Tuning an antibody against a DUF4258 protein

The target is a DUF4258 domain-containing protein from Micrococcales, or possibly one domain of it: MPIEWTTSAGKHKVPREDVLYAIANATGSEELQGHPGETTTVYVGHPHGQTDRYIEVIVAVRPPATLTIFHAMPLTDLYRHLI

The starting binder is an antibody Fv with a heavy and a light chain: VH: QVQLTESGPGLVAPSQSLSITCTVSGFSLTRLIVHWVRQPPGKGLEWLVVIYLFGGASYNSALKSRLSISKDNSKSQVFLKMNSLQTDDTAMYYCARKRPFDYWGQGTTLTVSS VL: DIELTQSPATLSVTPGDSVSLSCRASQSVSDYLHWYQQKSHESPRLLIKYATTLESGIPSRFSGSGSGTDFTLSINSVETEDFGMYFCQQAYSSVVTFGGGTKLEIK

The two are predicted to dock like this:
């Protein structure tokens, strides 16, 4: 599945490999309101295996095969219930 | 209504393996994580392991070599295995949901005895 | 691992007394410090999350304070149902740890 990255995904300068690690090793997720035809999910996880830090990542999936990452930053209070 | 329920063998001989199951309802294992915690009789709480959404895990450092964890999201079940049981593994075993642990199961007792 | 030290180990009080229970972390856990109550023959119950936030359904006589390494659980006017064990927990690290507990018992 190809992964697309918006400009906003890079705004907080989280390296792409950290984003992918956090999704793969996510501690929690929540479905968010998004556009029709997409499933929008926030994932919370560690950016790598050697830290106690958390990041939040928002992903939209559009069938049949598009995954877009448009938000990645240090964990905020809004999503801390997902750790 | 969120609920967690542990089930296990009750009595196991030393050197055998523990297998216990946490069955959850009222939330999805695709969204929230489950931890295992144990409590020896008359003693405090000892965290064991957590399983993450996609099957990764973090383990109690002292027990890592003896623990494994897995889950079946479609059955709403989390599985704990502990190898090489000894009598000091006798405890109540709990599963609990996410951080902080807002919902706990009732626990299942394991006795390790000859 | 992050070590949590609870004191005192046992606290004997009369209903109506006000008490404070201490939890000290071996390194900063920010506000990722939670408190649990465990009554005899029951599962633990979450009381306080993120050091200071009262969990829904918990009586207002319970409160929490602190950040970093020094944390306190306070019970204003202890009631008979409050006797039991109290545990602090850090969930800052990927390896979760609990304190050794404080037993609150009737004098």

Residues are numbered sequentially along each chain, without an antibody numbering scheme. The heavy chain meets target residues Ile23 to Ser29, which run from a helix into a strand, along with Tyr43 and Tyr54. The light chain faces target Asp52, Arg80 and Ile83. All structures and outcomes here are computed predictions, plausible but untested by experiment. Each mutant is built on the running best and compared with it.

Q: What do heavy L32P + Y52M do to the starting design?

A: Computed binding goes down. Heavy Leu32 in CDR-H1 only grazes target Leu82, while heavy Tyr52 in CDR-H2 rests on target Ala26 and Thr27. Proline may strain its loop, but the mutant has no reliable pose to show what changes.

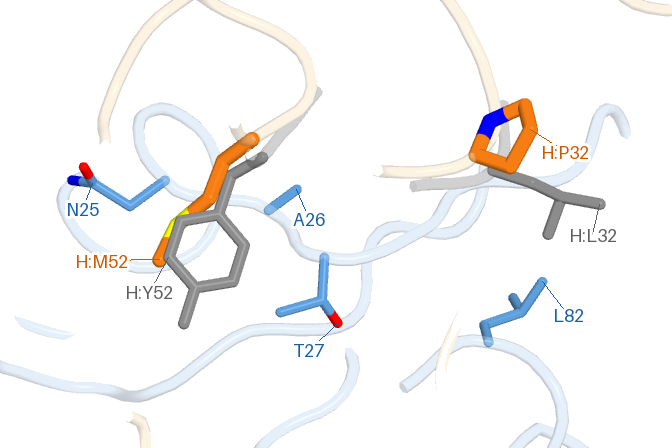
Heavy L32P + Y52M near target Asn25, Ala26, Thr27 and Leu82, with old side chains gray, new ones orange and target residues blue. Throughout, dashed lines are the polar contacts of just the one model drawn; a bond that most other predictions lack is treated as absent in the text.

Q: How about heavy L32S + L53R?

A: The pair is strongly disfavored by the calculation. Heavy Leu53 in CDR-H2 lies along target Ala26 to Ser29 and makes a backbone hydrogen bond with Ala26. A long, charged arginine may suit that uncharged stretch poorly, though the new placement is uncertain.

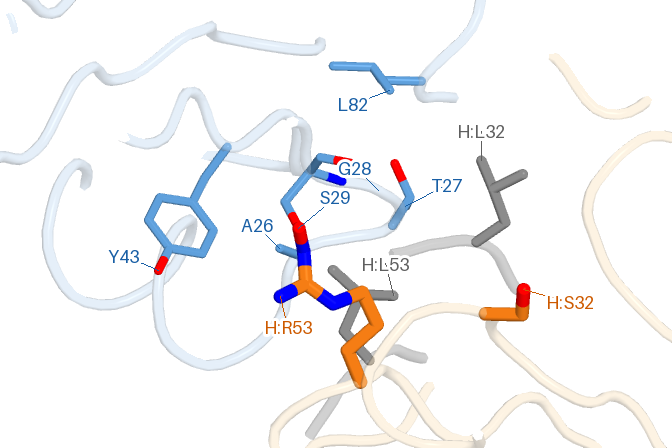
Heavy L32S + L53R with target Ala26 to Ser29, Tyr43 and Leu82.

Q: What follows from heavy L53N + light D31R?

A: This mutant scores far below the start, with no dependable pose. Light Asp31 in CDR-L1 forms a salt bridge with target Arg80, so arginine could turn attraction into repulsion. Asparagine also makes heavy position 53 polar.

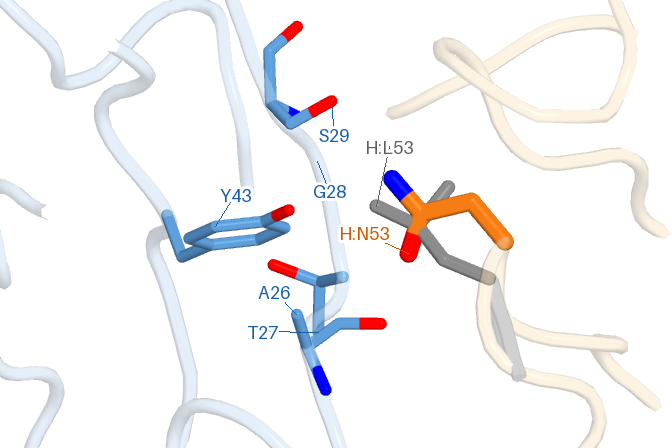
Heavy L53N, overlaid on the earlier pose, beside target Ala26 to Ser29 and Tyr43.

Q: And light D31N + Y32I?

A: These swaps are expected to hurt. Asparagine lacks the charge that pairs with target Arg80, and isoleucine removes the light Tyr32 ring that lies against target Ile83. Either could matter, and the model cannot place the mutant firmly.

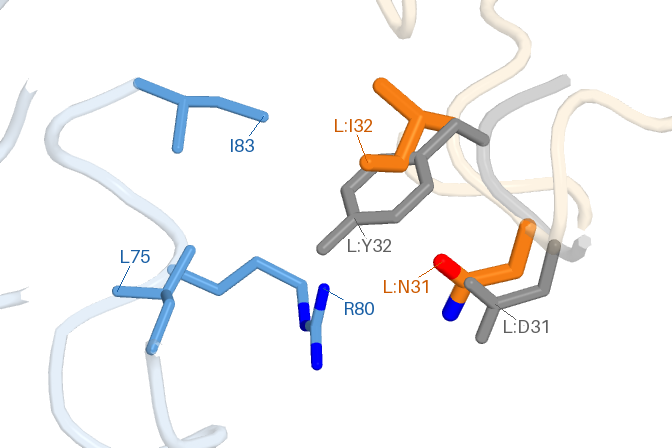
Light D31N + Y32I near target Leu75, Arg80 and Ile83.

Q: Where does heavy R99I + light D31Q land?

A: It scores below the start. Heavy Arg99 in CDR-H3 hydrogen-bonds to target Tyr54 and leans on target Ile83. An isoleucine side chain cannot make that bond, nor glutamine the light-chain salt bridge. With the pose unsettled, this is inference.

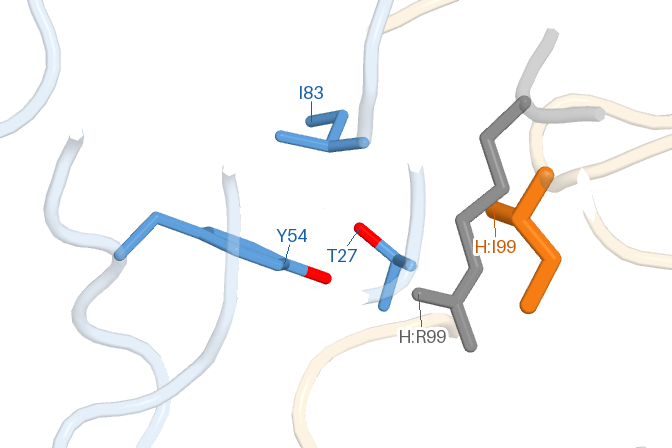
Heavy R99I with target Thr27, Tyr54 and Ile83.

Q: What about heavy F54Y + light S93L?

A: The combination is predicted to be deleterious. Heavy Phe54 in CDR-H2 nestles against target Ile23, Ala24 and Tyr43, a largely nonpolar patch where a hydroxyl may be unwelcome. In CDR-L3, leucine removes the hydroxyl of light Ser93, which bonds to target Asp52. No trustworthy pose emerges.

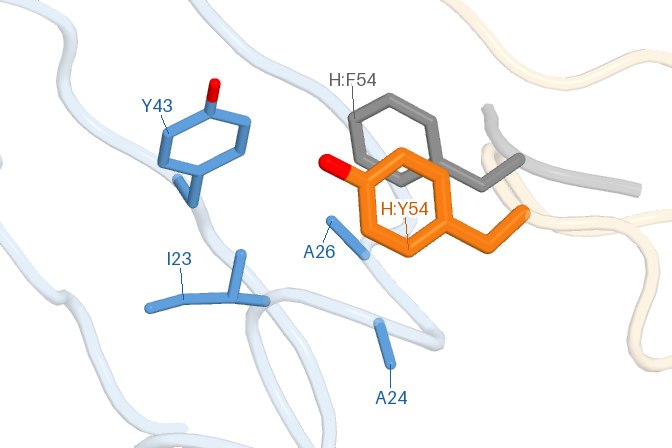
Heavy F54Y beside target Ile23, Ala24, Ala26 and Tyr43.

Q: How do heavy L53H + light D31E fare?

A: Computed binding drops sharply, and the pose is uncertain. Glutamate keeps the negative charge for target Arg80 but is longer, while histidine puts a polar ring where leucine lay along the target strand. Since charge is preserved, the histidine or the salt bridge's geometry may be responsible.

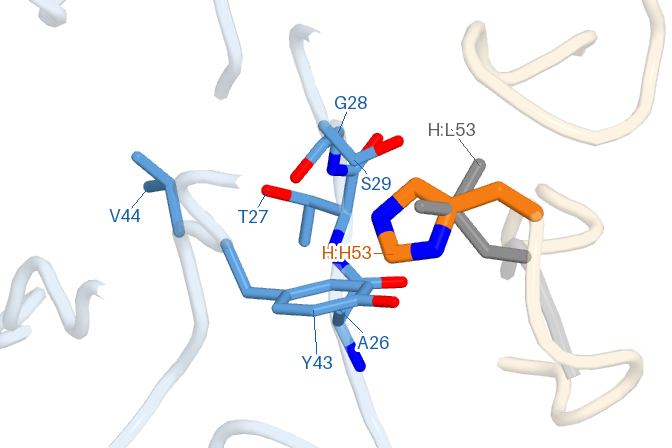
Heavy L53H, overlaid on the earlier pose, with target Ala26 to Ser29, Tyr43 and Val44.

Q: What happens with heavy Y52N + F54W?

A: The calculation disfavors them. Asparagine offers less surface than tyrosine to target Ala26 and Thr27, and tryptophan may crowd the patch by target Ile23. The mutant's contacts cannot be read with confidence.

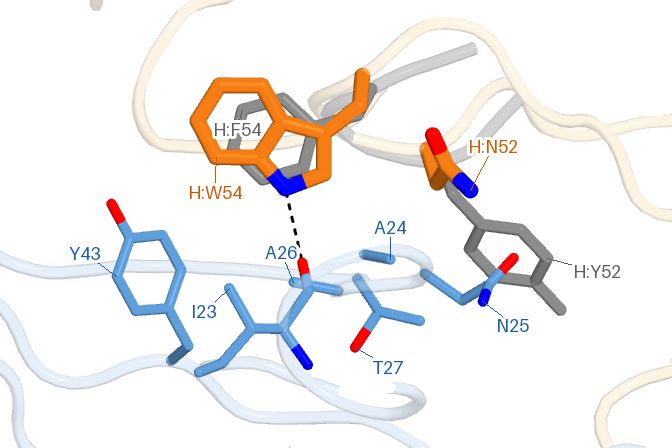
Heavy Y52N + F54W near target Ile23 to Thr27 and Tyr43.

Q: What is the effect of heavy T30D + light Y50R?

A: Computed binding goes down, without a secure pose. Heavy Thr30 in CDR-H1 bonds to target Ser29 through its backbone, which aspartate could in principle also do. Light Tyr50 in CDR-L2 lies against target Arg80 and hydrogen-bonds to its backbone, so arginine there might bring like charges together.

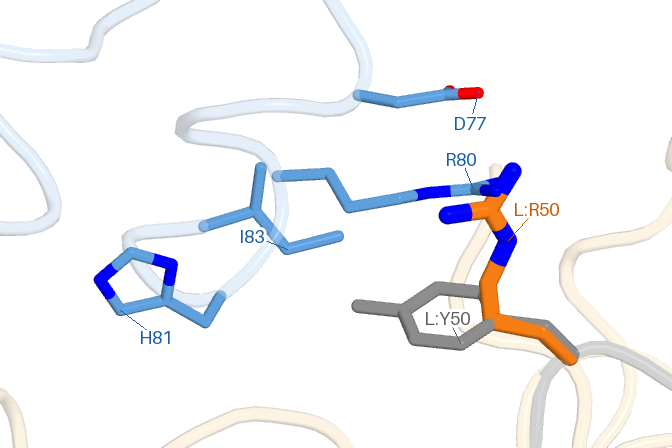
Light Y50R, overlaid on the earlier pose, near target Asp77, Arg80, His81 and Ile83.

Q: What do heavy R31N + Y52L bring?

A: They score far above the start, and the mutant becomes the running best. Heavy Asn31 in CDR-H1 keeps the backbone-to-backbone bond that arginine made with target Ser29 and adds another hydrogen bond to that serine. Heavy Leu52 meets target Asn25, where tyrosine met Ala26 and Thr27. A short amide plausibly suits the nearby serine, but the two swaps share the credit.

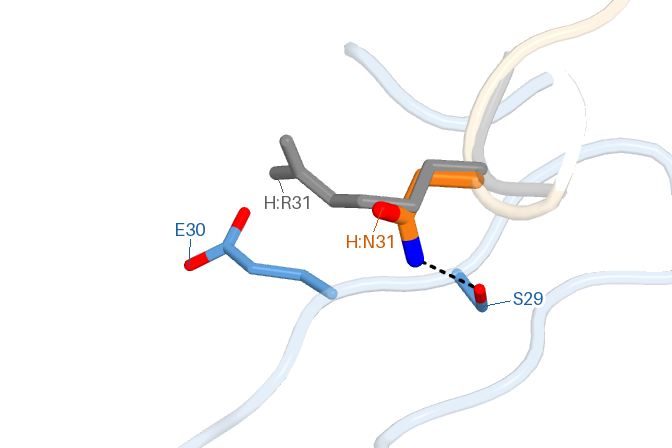
Heavy R31N beside target Ser29 and Glu30.

Q: What do light Y50P + Y92S do to this running best?

A: They are expected to hurt badly. Light Pro50 still touches target Arg80 but loses tyrosine's hydrogen bond. In CDR-L3, light Tyr92 rested on target Asp52, whereas serine only brushes target His46, Asp52 and Tyr54. The antibody shifts, gaining some contacts but losing others, including the backbone bond between heavy Leu53 and target Ala26.

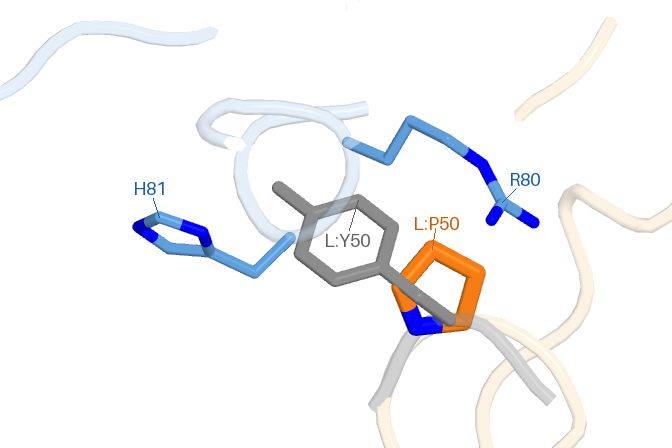
Light Y50P near target Arg80 and His81, with the old binder overlaid on the new pose.

Q: And heavy R99K + light Y92S?

A: This pair is predicted to be beneficial, and both swaps join the running best. Heavy Lys99, like arginine, is long and positive, bonds to target Tyr54 and touches Ile83. Light Ser92 again makes only glancing contact, so the contacts leave the gain unexplained. Serine's presence here does suggest that proline was the main problem in the previous mutant.

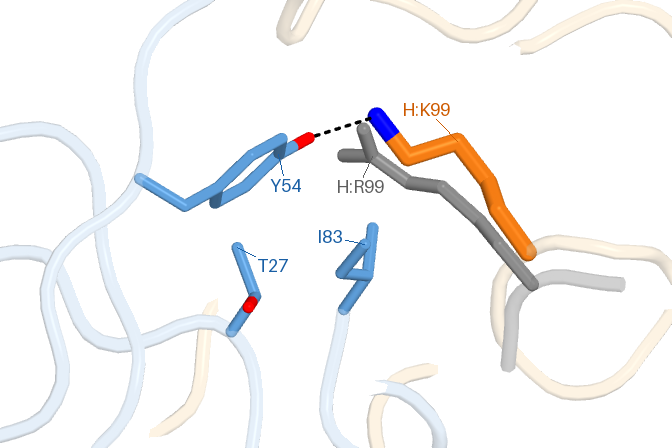
Heavy R99K with target Thr27, Tyr54 and Ile83.

Q: How do heavy L53I + light Y32W compare?

A: Computed binding falls steeply. Heavy Ile53 keeps the bond to target Ala26 but loses the contacts with target Ser29 and Tyr43 that leucine makes in the running best. Light Trp32 retains target Tyr54 and Ile83 but loses Arg80. Heavy Asn31 also drops a bond to target Ser29, and heavy Lys98 leaves target His81. Isoleucine branches nearer the backbone than leucine, so shape may matter as well as hydrophobicity.

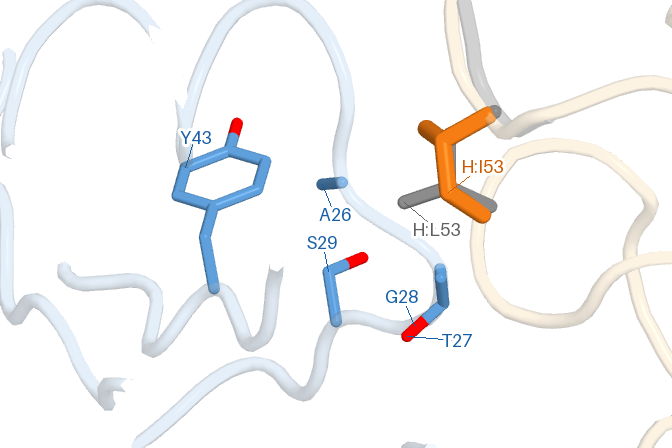
Heavy L53I beside target Ala26 to Ser29 and Tyr43.

Q: What comes of heavy L53S + light Y50A?

A: The mutant scores far below the running best and has no convincing pose. Both swaps shrink side chains, probably giving up packing along the target strand and against target Arg80. Alanine also lacks tyrosine's hydrogen-bonding hydroxyl.

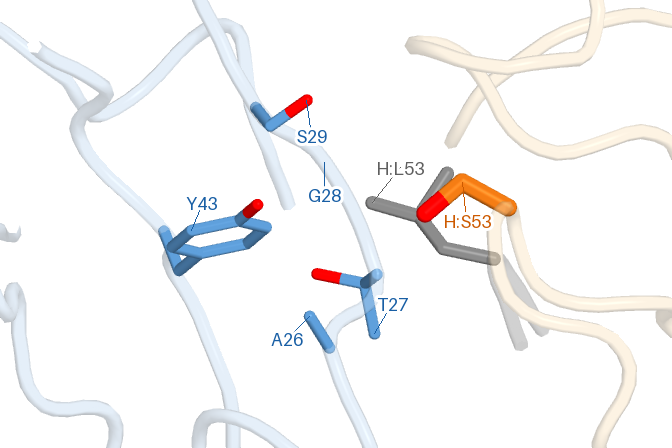
Heavy L53S, overlaid on the earlier pose, with target Ala26 to Ser29 and Tyr43.

Q: What about heavy L53I + F54D?

A: The calculation strongly disfavors this mutant. The antibody moves, and both residues leave their old partners: heavy Ile53 touches target His46 and Gly49, while heavy Asp54 meets target Gly49 and Gln50, bonding backbone to backbone with the glycine. A charged aspartate is probably a poor match for the nonpolar patch that phenylalanine covered.

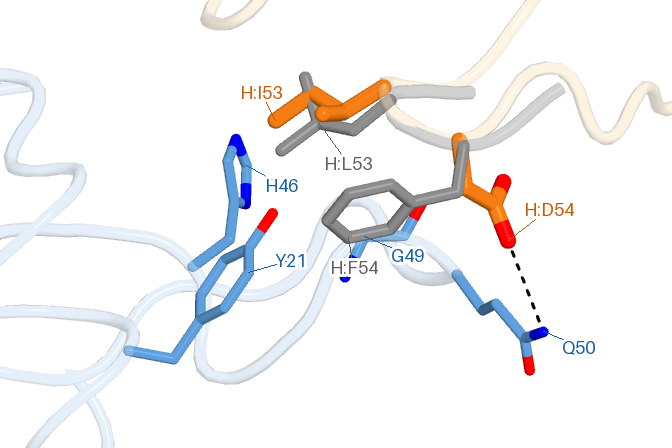
Heavy L53I + F54D near target Tyr21, His46, Gly49 and Gln50, with the old binder overlaid on the new pose.

Q: How do heavy N31F + light S92T turn out?

A: They are predicted to be highly deleterious. Heavy Phe31 keeps the backbone pairing with target Ser29 and reaches target Glu31, but loses asparagine's two other hydrogen bonds to Ser29. Light Thr92, like serine, hardly meets the target, making those lost bonds the likelier cause.

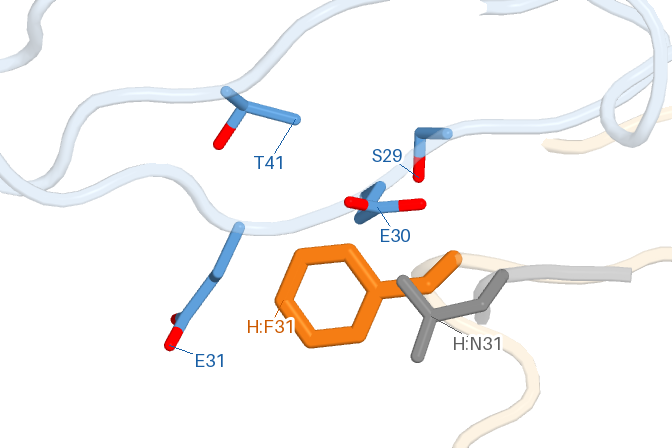
Heavy N31F with target Ser29, Glu30, Glu31 and Thr41.

The best design overall carries heavy R31N + Y52L + R99K + light Y92S. It has a confidently modelled interface and scores far above the start in predicted binding: VH: QVQLTESGPGLVAPSQSLSITCTVSGFSLTNLIVHWVRQPPGKGLEWLVVILLFGGASYNSALKSRLSISKDNSKSQVFLKMNSLQTDDTAMYYCARKKPFDYWGQGTTLTVSS VL: DIELTQSPATLSVTPGDSVSLSCRASQSVSDYLHWYQQKSHESPRLLIKYATTLESGIPSRFSGSGSGTDFTLSINSVETEDFGMYFCQQASSSVVTFGGGTKLEIK

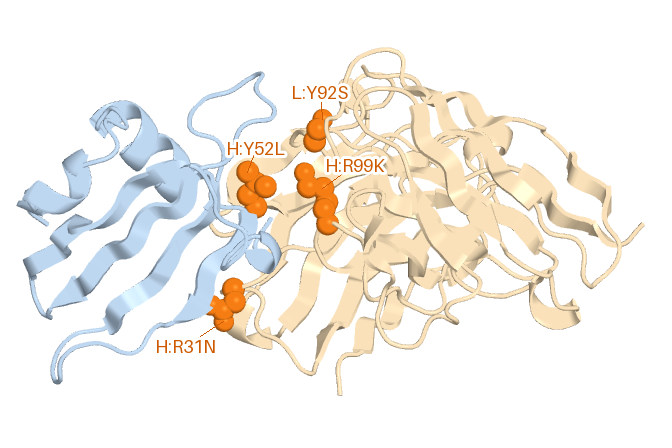
The final complex, with the target pale blue, the binder pale orange and side chains that differ from the start as orange spheres.

What does this target want? Because every swap comes paired, preferences at single positions remain inferences. The predictions favor backbone hydrogen bonds to target Ala26 and Ser29, with a small amide at heavy 31 adding bonds to the serine. They favor leucine at heavy 52 beside target Asn25, leucine at heavy 53 along the strand, and phenylalanine at heavy 54 over target Ile23, Ala24 and Tyr43. Heavy 99 suits a long, positive hydrogen-bond donor that reaches target Tyr54. Around target Arg80 and Ile83, the favored set is light Asp31, Tyr32 and Tyr50, while light 92 can be small.

The predictions argue against a bulky ring at heavy 31, a charge on the nonpolar patch, and disturbing the light-chain partners of target Arg80. Above all, they favor leaving heavy Leu53 alone: every mutant that replaces it, even with isoleucine, scores far lower.